An isoleucine on one strand of the target lies at the centre of this site, where the antibody both pairs with its backbone and rests side chains against it. The target is a bacterial DUF2442 domain-containing protein, possibly a single domain of it, and the binder is an antibody Fv. All structures and binding outcomes described here are computed rather than measured.

Target sequence: MNSLEVEARTRKVWFDEENLWLLLYDGRQLSVPLSFFPRLLHATAEQRANLTISGGGTGLHWDEIDEDISVRGLLLGYGDQTVDRKNQAATG

Starting Fv: VH: EVTLKESGPALVKPTQTLTLTCTFSGFSLSTPGTTVGWIRQPPGKALEWLANINRTDGKPYNPSLKNRLTISKDTSKNQVVLTMTNMDPVDTATYYCAREYMNAFAVWGQGTMVTVSS VL: DIQMTQSPSSLSASVGDRVTITCLASEDIDSKLAWYQQKPGKAPKLLIYAASSLQSGVPSRFSGSGSGTDYTLTISSLQPEDFATYYCQQGYIFPWTFGGGTKVEIK

Predicted structure:
């Protein structure tokens, strides 16, 4: 089983100027460009910090900006499988 | 001013379904970033989170009660509705609805006491 | 699920005392920690969110601190209106969970 088949559970999330970062419970770290997530890219630091985790680490939720991210989708498709089905014009 | 108010029966018999309505004003669930939650408190005991509902219909439930809880909203009426099936005397509690802010509950309703007894 | 352990379960104090209440999370909650005050027969009132941010309208004698798993609510000079039960709550991982409460009583 390759590393992409191991269930990824997020322990911690943080940001720098260009990326969303995840630390997983198994020790892996993942960085994803914020340009893949315009709602997070344009969010304030307070909005980005306002995160709740679901599924024991498999789902990431920023309800204030209507952003929901699947961790498995990030590992497999770099946003293709995590594309938010919600209207992207909701941020103002 | 943000306000919320719980309504529903004060007395429910065991096995019956409880339906509670949260009616709120001063905000709308059509507004981005808006979430309402339900919390209960048995007499003399700690608070227990039940469920949230957000603008985009995200509905996390307390997994200890997941098979018994349903949350829904009517944005045009400024209402959130919680149903809880198969009520038992241990479910006797004050039930609160509250507006969420920054992963906390910033504004609470006054609460409604629900007693479950035969 | 994240277990929140509050201590002490009760304490007795005099007006003017400095009161400290602790809340321990069973795992890192990334400062997604709130504190509530509840008086008998009333709904809880939010005091502190995000571990240390003071809610609007809350007196500055209330402060929150901590990170990771260890959090503290401090009342710097206890007032007569502060005799109540206090609860912590984590909002990091669903289900959101509360501590068991700390009852602050007059000595």
């Amino acid at each position: 089983m390759n590393s992409l088949e191991v269930e990824a559970r997020t322990r911690k999330v943080w940001f720098d100027e260009e990326n969303l970062w995840l630390l997983l419970y198994d020790g892996r770290q993942l960085s994803v460009p914020l340009s893949f997530f315009p709602r997070l890219l344009h969010a304030t630091a307070e909005q980005r910090a306002n995160l709740t985790i679901s599924g024991g680490g498999t789902g990431l939720h920023w309800d204030e900006i209507d952003e929901d991210i699947s961790v498995r989708g990030l590992l497999l498709g770099y946003g293709d499988q995590t594309v938010d089905r919600k209207n992207q014009a909701a941020t103002g | 001013e943000v306000t919320l108010k719980e309504s529903g029966p004060a007395l429910v018999k065991p096995t019956q379904t409880l339906t509670l309505t949260c009616t709120f004003s001063g905000f709308s669930l059509s507004t981005p970033g808006t979430t309402v939650g339900w919390i209960r408190q048995p007499p003399g005991k700690a608070l227990e989170w039940l469920a949230n509902i957000n603008r985009t219909d995200g509905k996390p439930y307390n997994p200890s009660l997941k098979n018994r809880l349903t949350i829904s909203k009517d944005t045009s009426k400024n209402q959130v509705v919680l149903t809880m099936t198969n009520m038992d005397p241990v479910d006797t509690a004050t039930y609160y609805c509250a507006r969420e802010y920054m992963n906390a509950f910033a504004v609470w309703g006054q609460g409604t006491m629900v007693t479950v007894s035969s | 699920d994240i277990q929140m352990t509050q201590s002490p379960s009760s304490l007795s104090a005099s007006v003017g005392d400095r009161v400290t209440i602790t809340c321990l999370a069973s795992e890192d909650i990334d400062s997604k920690l709130a504190w509530y005050q509840q008086k008998p027969g009333k709904a809880p009132k939010l005091l502190i969110y995000a571990a240390s941010s003071l809610q609007s309208g809350v007196p500055s004698r209330f402060s929150g601190s901590g990170s990771g798993t260890d959090y503290t609510l401090t009342i710097s000079s206890l007032q007569p209106e502060d005799f109540a039960t206090y609860y912590c709550q984590q909002g990091y991982i669903f289900p959101w969970t509360f501590g068991g409460g700390t009852k602050v009583e007059i000595k």

Numbering runs sequentially along each chain, not by an antibody scheme, and binder residues are labelled heavy or light. At the start, light Y92, I93 and F94 in CDR-L3 gather around target I53, while light E27 hydrogen-bonds to target Y25. The first and second heavy-chain CDRs face an acidic patch formed by target D63, E64 and D66. Each variant is built on the best design so far, the current lead, and compared with it.

The first variant carries heavy T35R in CDR-H1, where the threonine only grazes target D63. The modelled interface improves, and this becomes the current lead. The arginine forms a salt bridge with target D63, probably because its long, positive side chain spans a gap that threonine cannot. Other contacts shift too: light D28 gains a salt bridge with target K12, while light G91 loses its hydrogen bond to target T52.

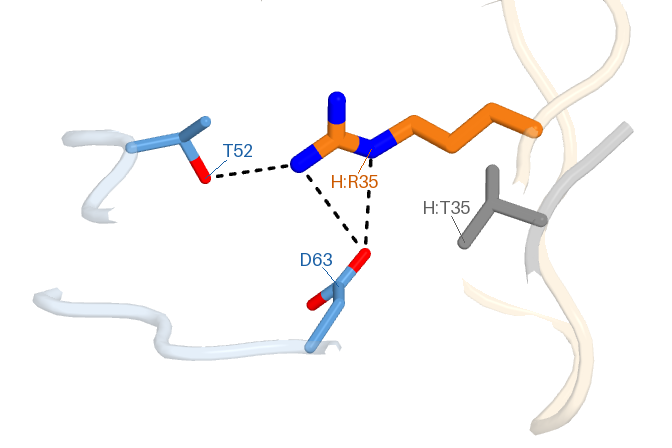
Heavy T35R beside target T52 and D63, with the old side chain in gray, the new one in orange and target residues in blue. The close-ups each come from a single predicted structure, whose polar contacts are dashed; the text follows the consensus of the predictions, so the two can differ.

Light F94T changes a CDR-L3 phenylalanine that lies against target S54 and shares a backbone hydrogen bond with target I53. The substitution is predicted to be beneficial and is kept. Threonine preserves those contacts and adds hydrogen bonds to the backbone of target G55 and G56. A small polar residue seems to suit this glycine-rich loop, whose main chain offers partners that a phenyl ring cannot use.

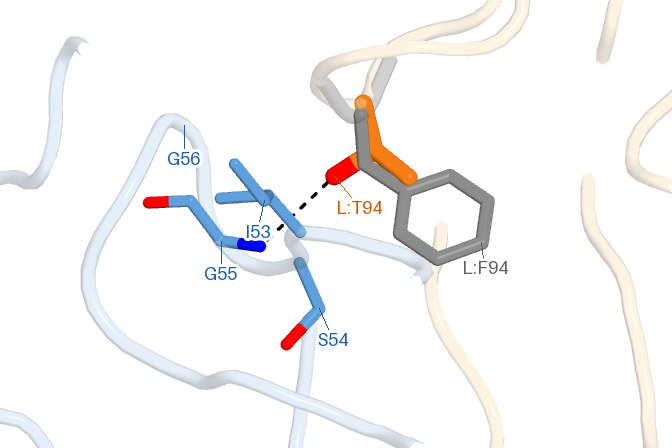
Light F94T with target I53, S54, G55 and G56, the old binder overlaid on the new pose.

In CDR-H3, heavy M102R replaces a methionine that now just brushes target N50. The prediction is neutral, so the current lead stands. Arginine lies along target E46 and N50 and forms a salt bridge with the glutamate. The cost of desolvating and ordering a flexible, charged side chain may cancel the gain.

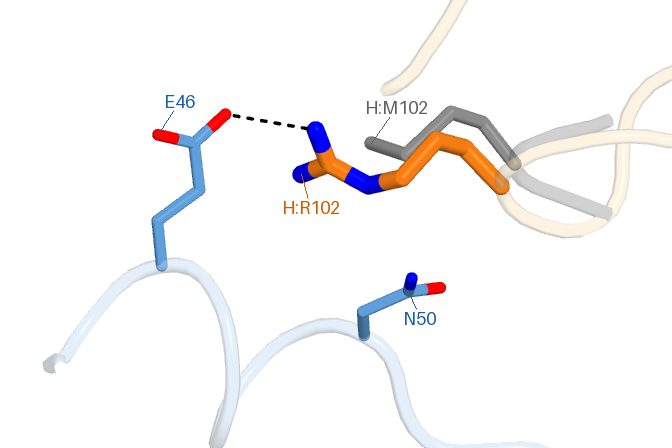
Heavy M102R next to target E46 and N50.

Heavy M102S alters the same methionine, this time together with light E27I in CDR-L1, where the glutamate rests on target Y25 and hydrogen-bonds to it. The modelled interface deteriorates, and neither substitution is kept. Serine remains at the fringe of target N50, and isoleucine scarcely reaches target Y25. The lost hydrogen bond is a plausible cause, although the pair does not separate the two effects.

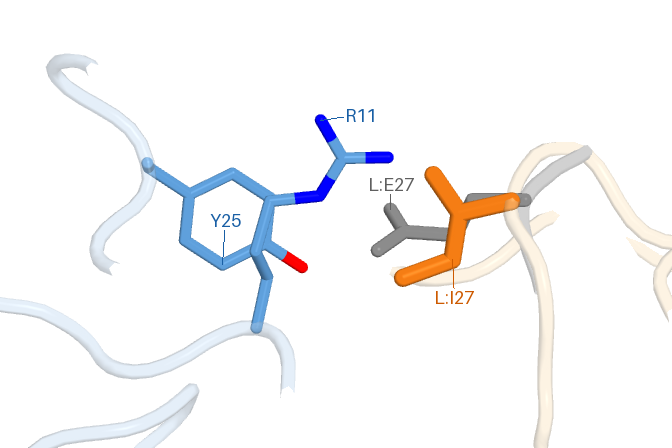
Light E27I near target R11 and Y25.

Light E27D shortens that same partner of target Y25 while keeping its charge. The modelled interface is essentially unchanged, and glutamate stays. Aspartate retains the hydrogen bond and adds a salt bridge with target R11, but no longer lies against the tyrosine. These changes may offset each other, leaving either acid acceptable.

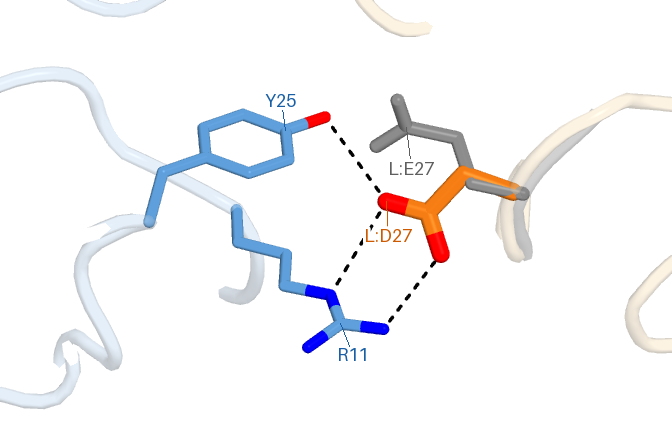
Light E27D with target R11 and Y25.

The next variant combines heavy G33Y, at a glycine in marginal contact with target D63 and E64, and heavy Y61R, at a tyrosine with no lasting target contact. The pair is predicted to be strongly deleterious and is set aside. The new tyrosine presses against both acids and hydrogen-bonds to the backbone of target E64, the arginine finds no partner, and light Y92 loses its bond to the backbone of target R11. These contacts hardly explain so large a drop; either substitution might disturb the shape of its own loop.

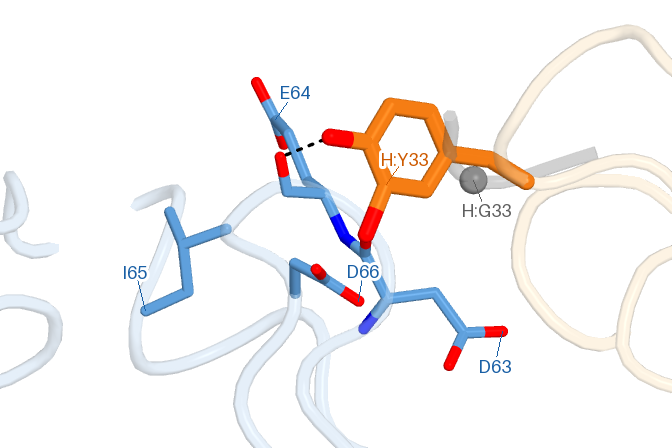
Heavy G33Y beside target D63, E64, I65 and D66.

Light K32I exchanges a CDR-L1 lysine that hydrogen-bonds to the backbone of target A49. The modelled interface deteriorates, so lysine is retained. Isoleucine makes no stable target contact, light Y92 loses its backbone bond to target I53, and light W96 comes away from target T52. A long side chain with a polar tip may help seat the light chain in a way that a short hydrophobic one cannot.

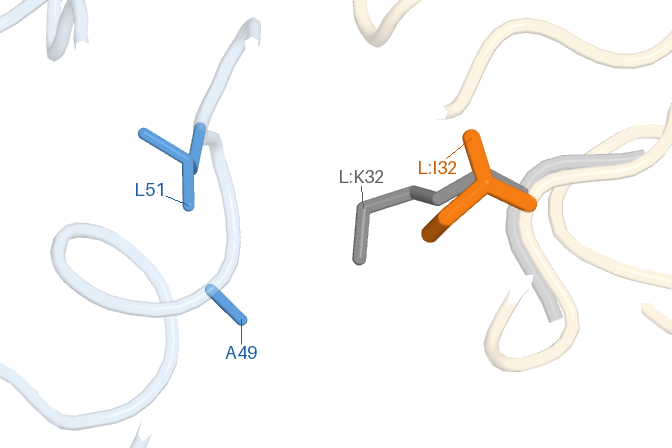
Light K32I near target A49 and L51.

Heavy P60D replaces a CDR-H2 proline that has no persistent contact with the target. This is predicted to be beneficial, and it joins heavy T35R and light F94T in the current lead. Aspartate meets target S54 and hydrogen-bonds to the backbone of target G55. That foothold, or the backbone freedom gained by removing proline, apparently outweighs the loss of hydrogen bonds from light K32 to target A49 and from light Y92 to target I53.

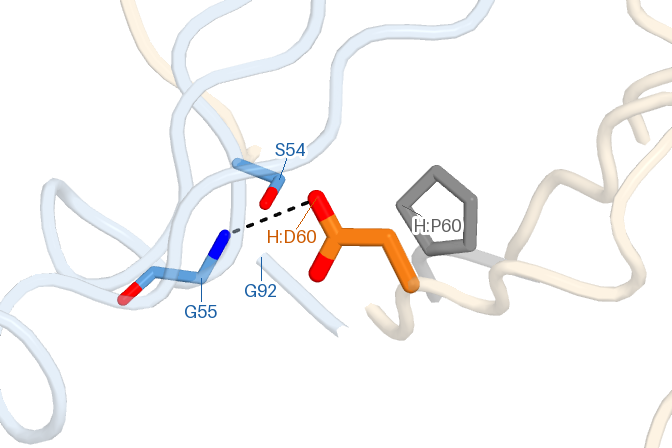
Heavy P60D with target S54, G55 and G92.

Light I93T changes an isoleucine nestled among target Y25, I53 and G56. The modelled interface deteriorates, and the substitution is dropped. Threonine still touches target I53 and G56 but falls short of the tyrosine. It shares isoleucine's branching, so its smaller size and reduced nonpolar surface are the likely problem.

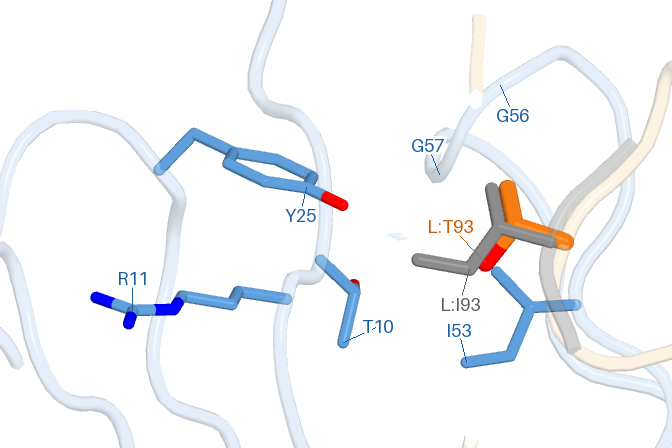
Light I93T among target R11, Y25, I53 and G56.

Another variant pairs light I93E, at that same isoleucine, with heavy R35F, at the arginine that lies on target T52 and forms the salt bridge with target D63. The prediction is strongly deleterious, and the current lead is unchanged. No reliable bound arrangement emerges, so new contacts cannot be described. Removing a salt bridge and placing a charge in a largely nonpolar niche could both contribute.

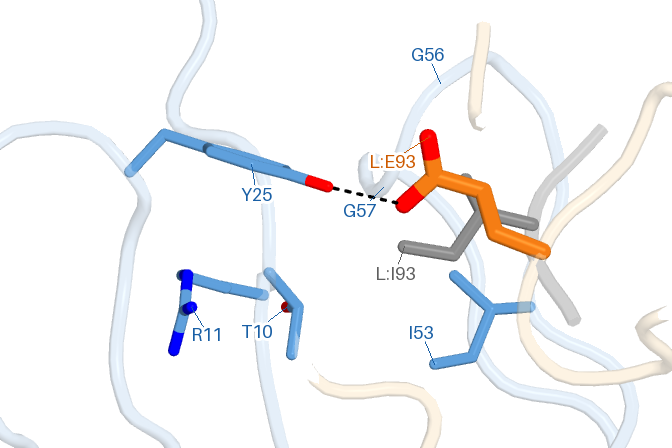
Light I93E with target R11, Y25, I53 and G56.

Light I93L swaps the isoleucine for its isomer, again facing target Y25, I53 and G56. The substitution is predicted to be deleterious and is not kept. Leucine touches the same target residues, so the contacts do not explain the result. Its different branching may fit the space less well.

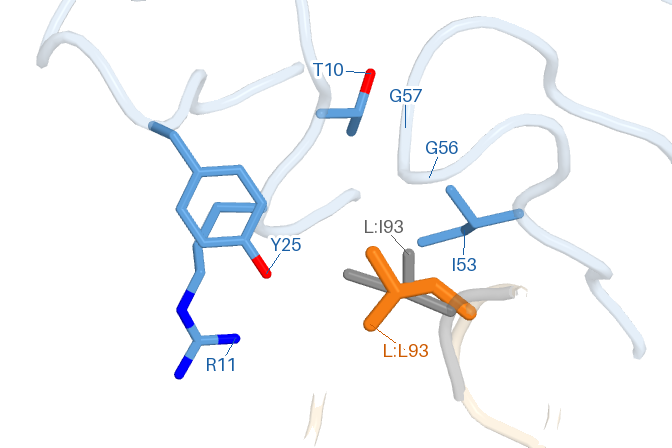
Light I93L beside target Y25, I53 and G56.

Heavy N103G removes a CDR-H3 side chain that hydrogen-bonds to target T52 and to the backbone of target L51. The modelled interface holds about level, and asparagine stays. Glycine only skims target T52, but heavy M102 settles onto target N50 and light Y92 recovers its backbone bond with target I53. These adjustments may compensate for the missing bonds.

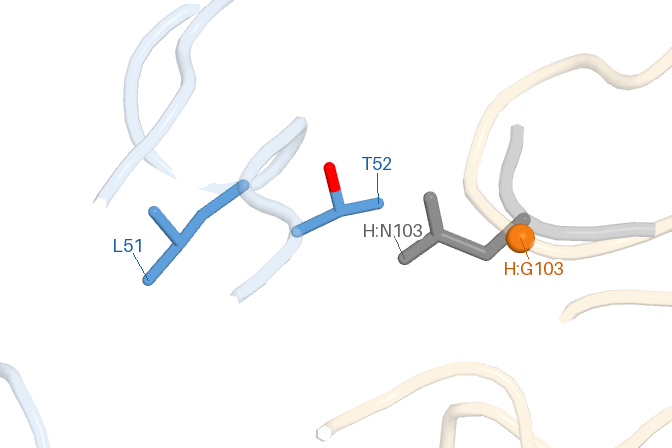
Heavy N103G next to target L51 and T52.

In the same loop, heavy Y101N replaces a tyrosine in glancing contact with target E64. It is predicted to be neutral and is not carried forward. Asparagine has no lasting target contact, which suggests that the ring contributes little directly.

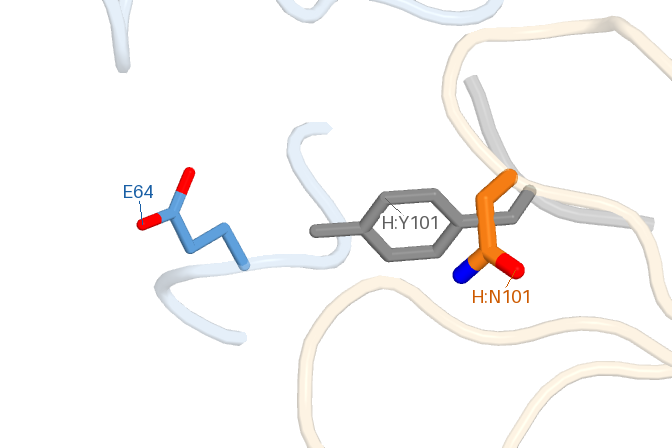
Heavy Y101N near target E64.

Heavy T34V alters a CDR-H1 threonine that does not engage the target. The modelled interface neither improves nor deteriorates appreciably, leaving the current lead in place. Valine also stays clear of the target, and its similar shape probably leaves the loop undisturbed.

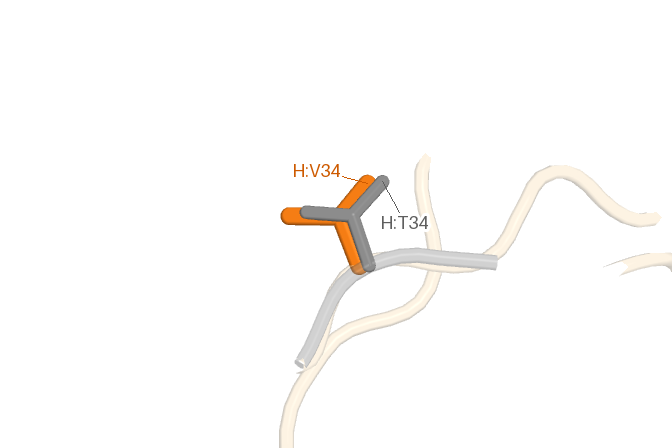
Heavy T34V, with no target residue close enough to be drawn.

Light I93S puts serine in place of the isoleucine that contacts target Y25, I53 and G56. The modelled interface deteriorates sharply, and the variant is discarded. Of those partners, serine keeps only target I53. Together with the milder loss for threonine, this suggests that the penalty grows as the niche is left emptier.

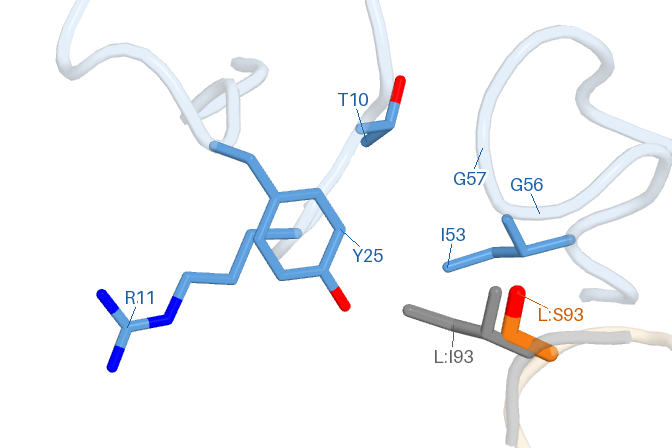
Light I93S with target Y25, I53 and G56.

Heavy M102Y and light I93H together replace the methionine at the edge of target N50 and the isoleucine among target Y25, I53 and G56. The combination is predicted to be beneficial and becomes the current lead. Tyrosine lies against target E46 and N50 and hydrogen-bonds to the glutamate. Histidine keeps contact with target Y25 and I53, and also rests on target R11 and hydrogen-bonds to its backbone. Elsewhere, light D28 regains its salt bridge with target K12, while heavy D60 loses its target contacts. Each ring plausibly offers both a broad surface and a well-placed polar group, but neither is tested alone, so the credit belongs to the pair.

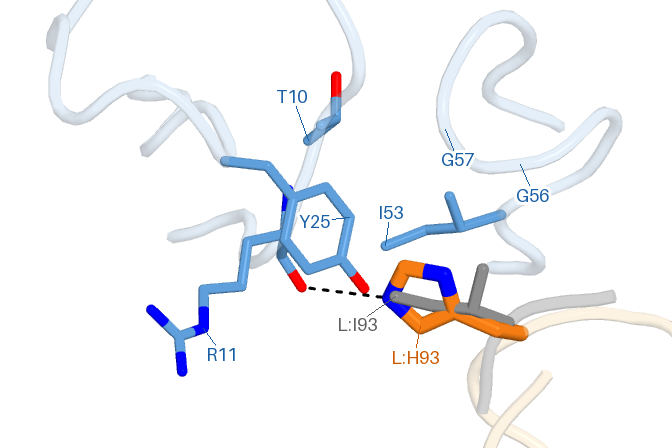
Light I93H among target R11, Y25, I53 and G56.

This variant is the best of the series. It carries heavy T35R, P60D and M102Y with light F94T and I93H, and its interface is modelled with confidence and predicted to be far better than the starting one.

Final Fv: VH: EVTLKESGPALVKPTQTLTLTCTFSGFSLSTPGTRVGWIRQPPGKALEWLANINRTDGKDYNPSLKNRLTISKDTSKNQVVLTMTNMDPVDTATYYCAREYYNAFAVWGQGTMVTVSS VL: DIQMTQSPSSLSASVGDRVTITCLASEDIDSKLAWYQQKPGKAPKLLIYAASSLQSGVPSRFSGSGSGTDYTLTISSLQPEDFATYYCQQGYHTPWTFGGGTKVEIK

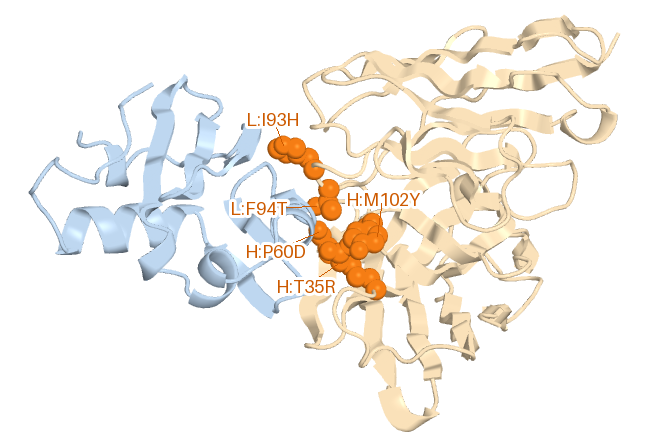
The final complex, with the target in pale blue, the binder in pale orange and side chains that differ from the start as orange spheres.

Against this target, the predictions favor a CDR-L3 that pairs with the backbone of target I53 through light positions 92 and 94, with threonine preferred to phenylalanine at 94 and light W96 resting on target T52. Light position 93 appears to need a well-fitting side chain that reaches both target Y25 and I53: isoleucine serves, as does histidine in company with heavy Y102. On the acidic side, the predictions favor arginine at heavy position 35 for target D63, alongside heavy N54 and the salt bridge from heavy R55 to target D66. Around the rim they favor an acid at light 27, lysine at light 32, and aspartate over proline at heavy 60, although that aspartate's contacts do not persist.

The predictions argue against serine, threonine or leucine at light 93 and isoleucine at light 32. Replacing heavy R35, heavy G33 or heavy Y61, or making light 27 hydrophobic, also looks risky, though that evidence comes only from paired substitutions. Heavy positions 34, 101 and 103 tolerate the substitutions tried, and an extra salt bridge from heavy R102 or light D27 brings no predicted advantage.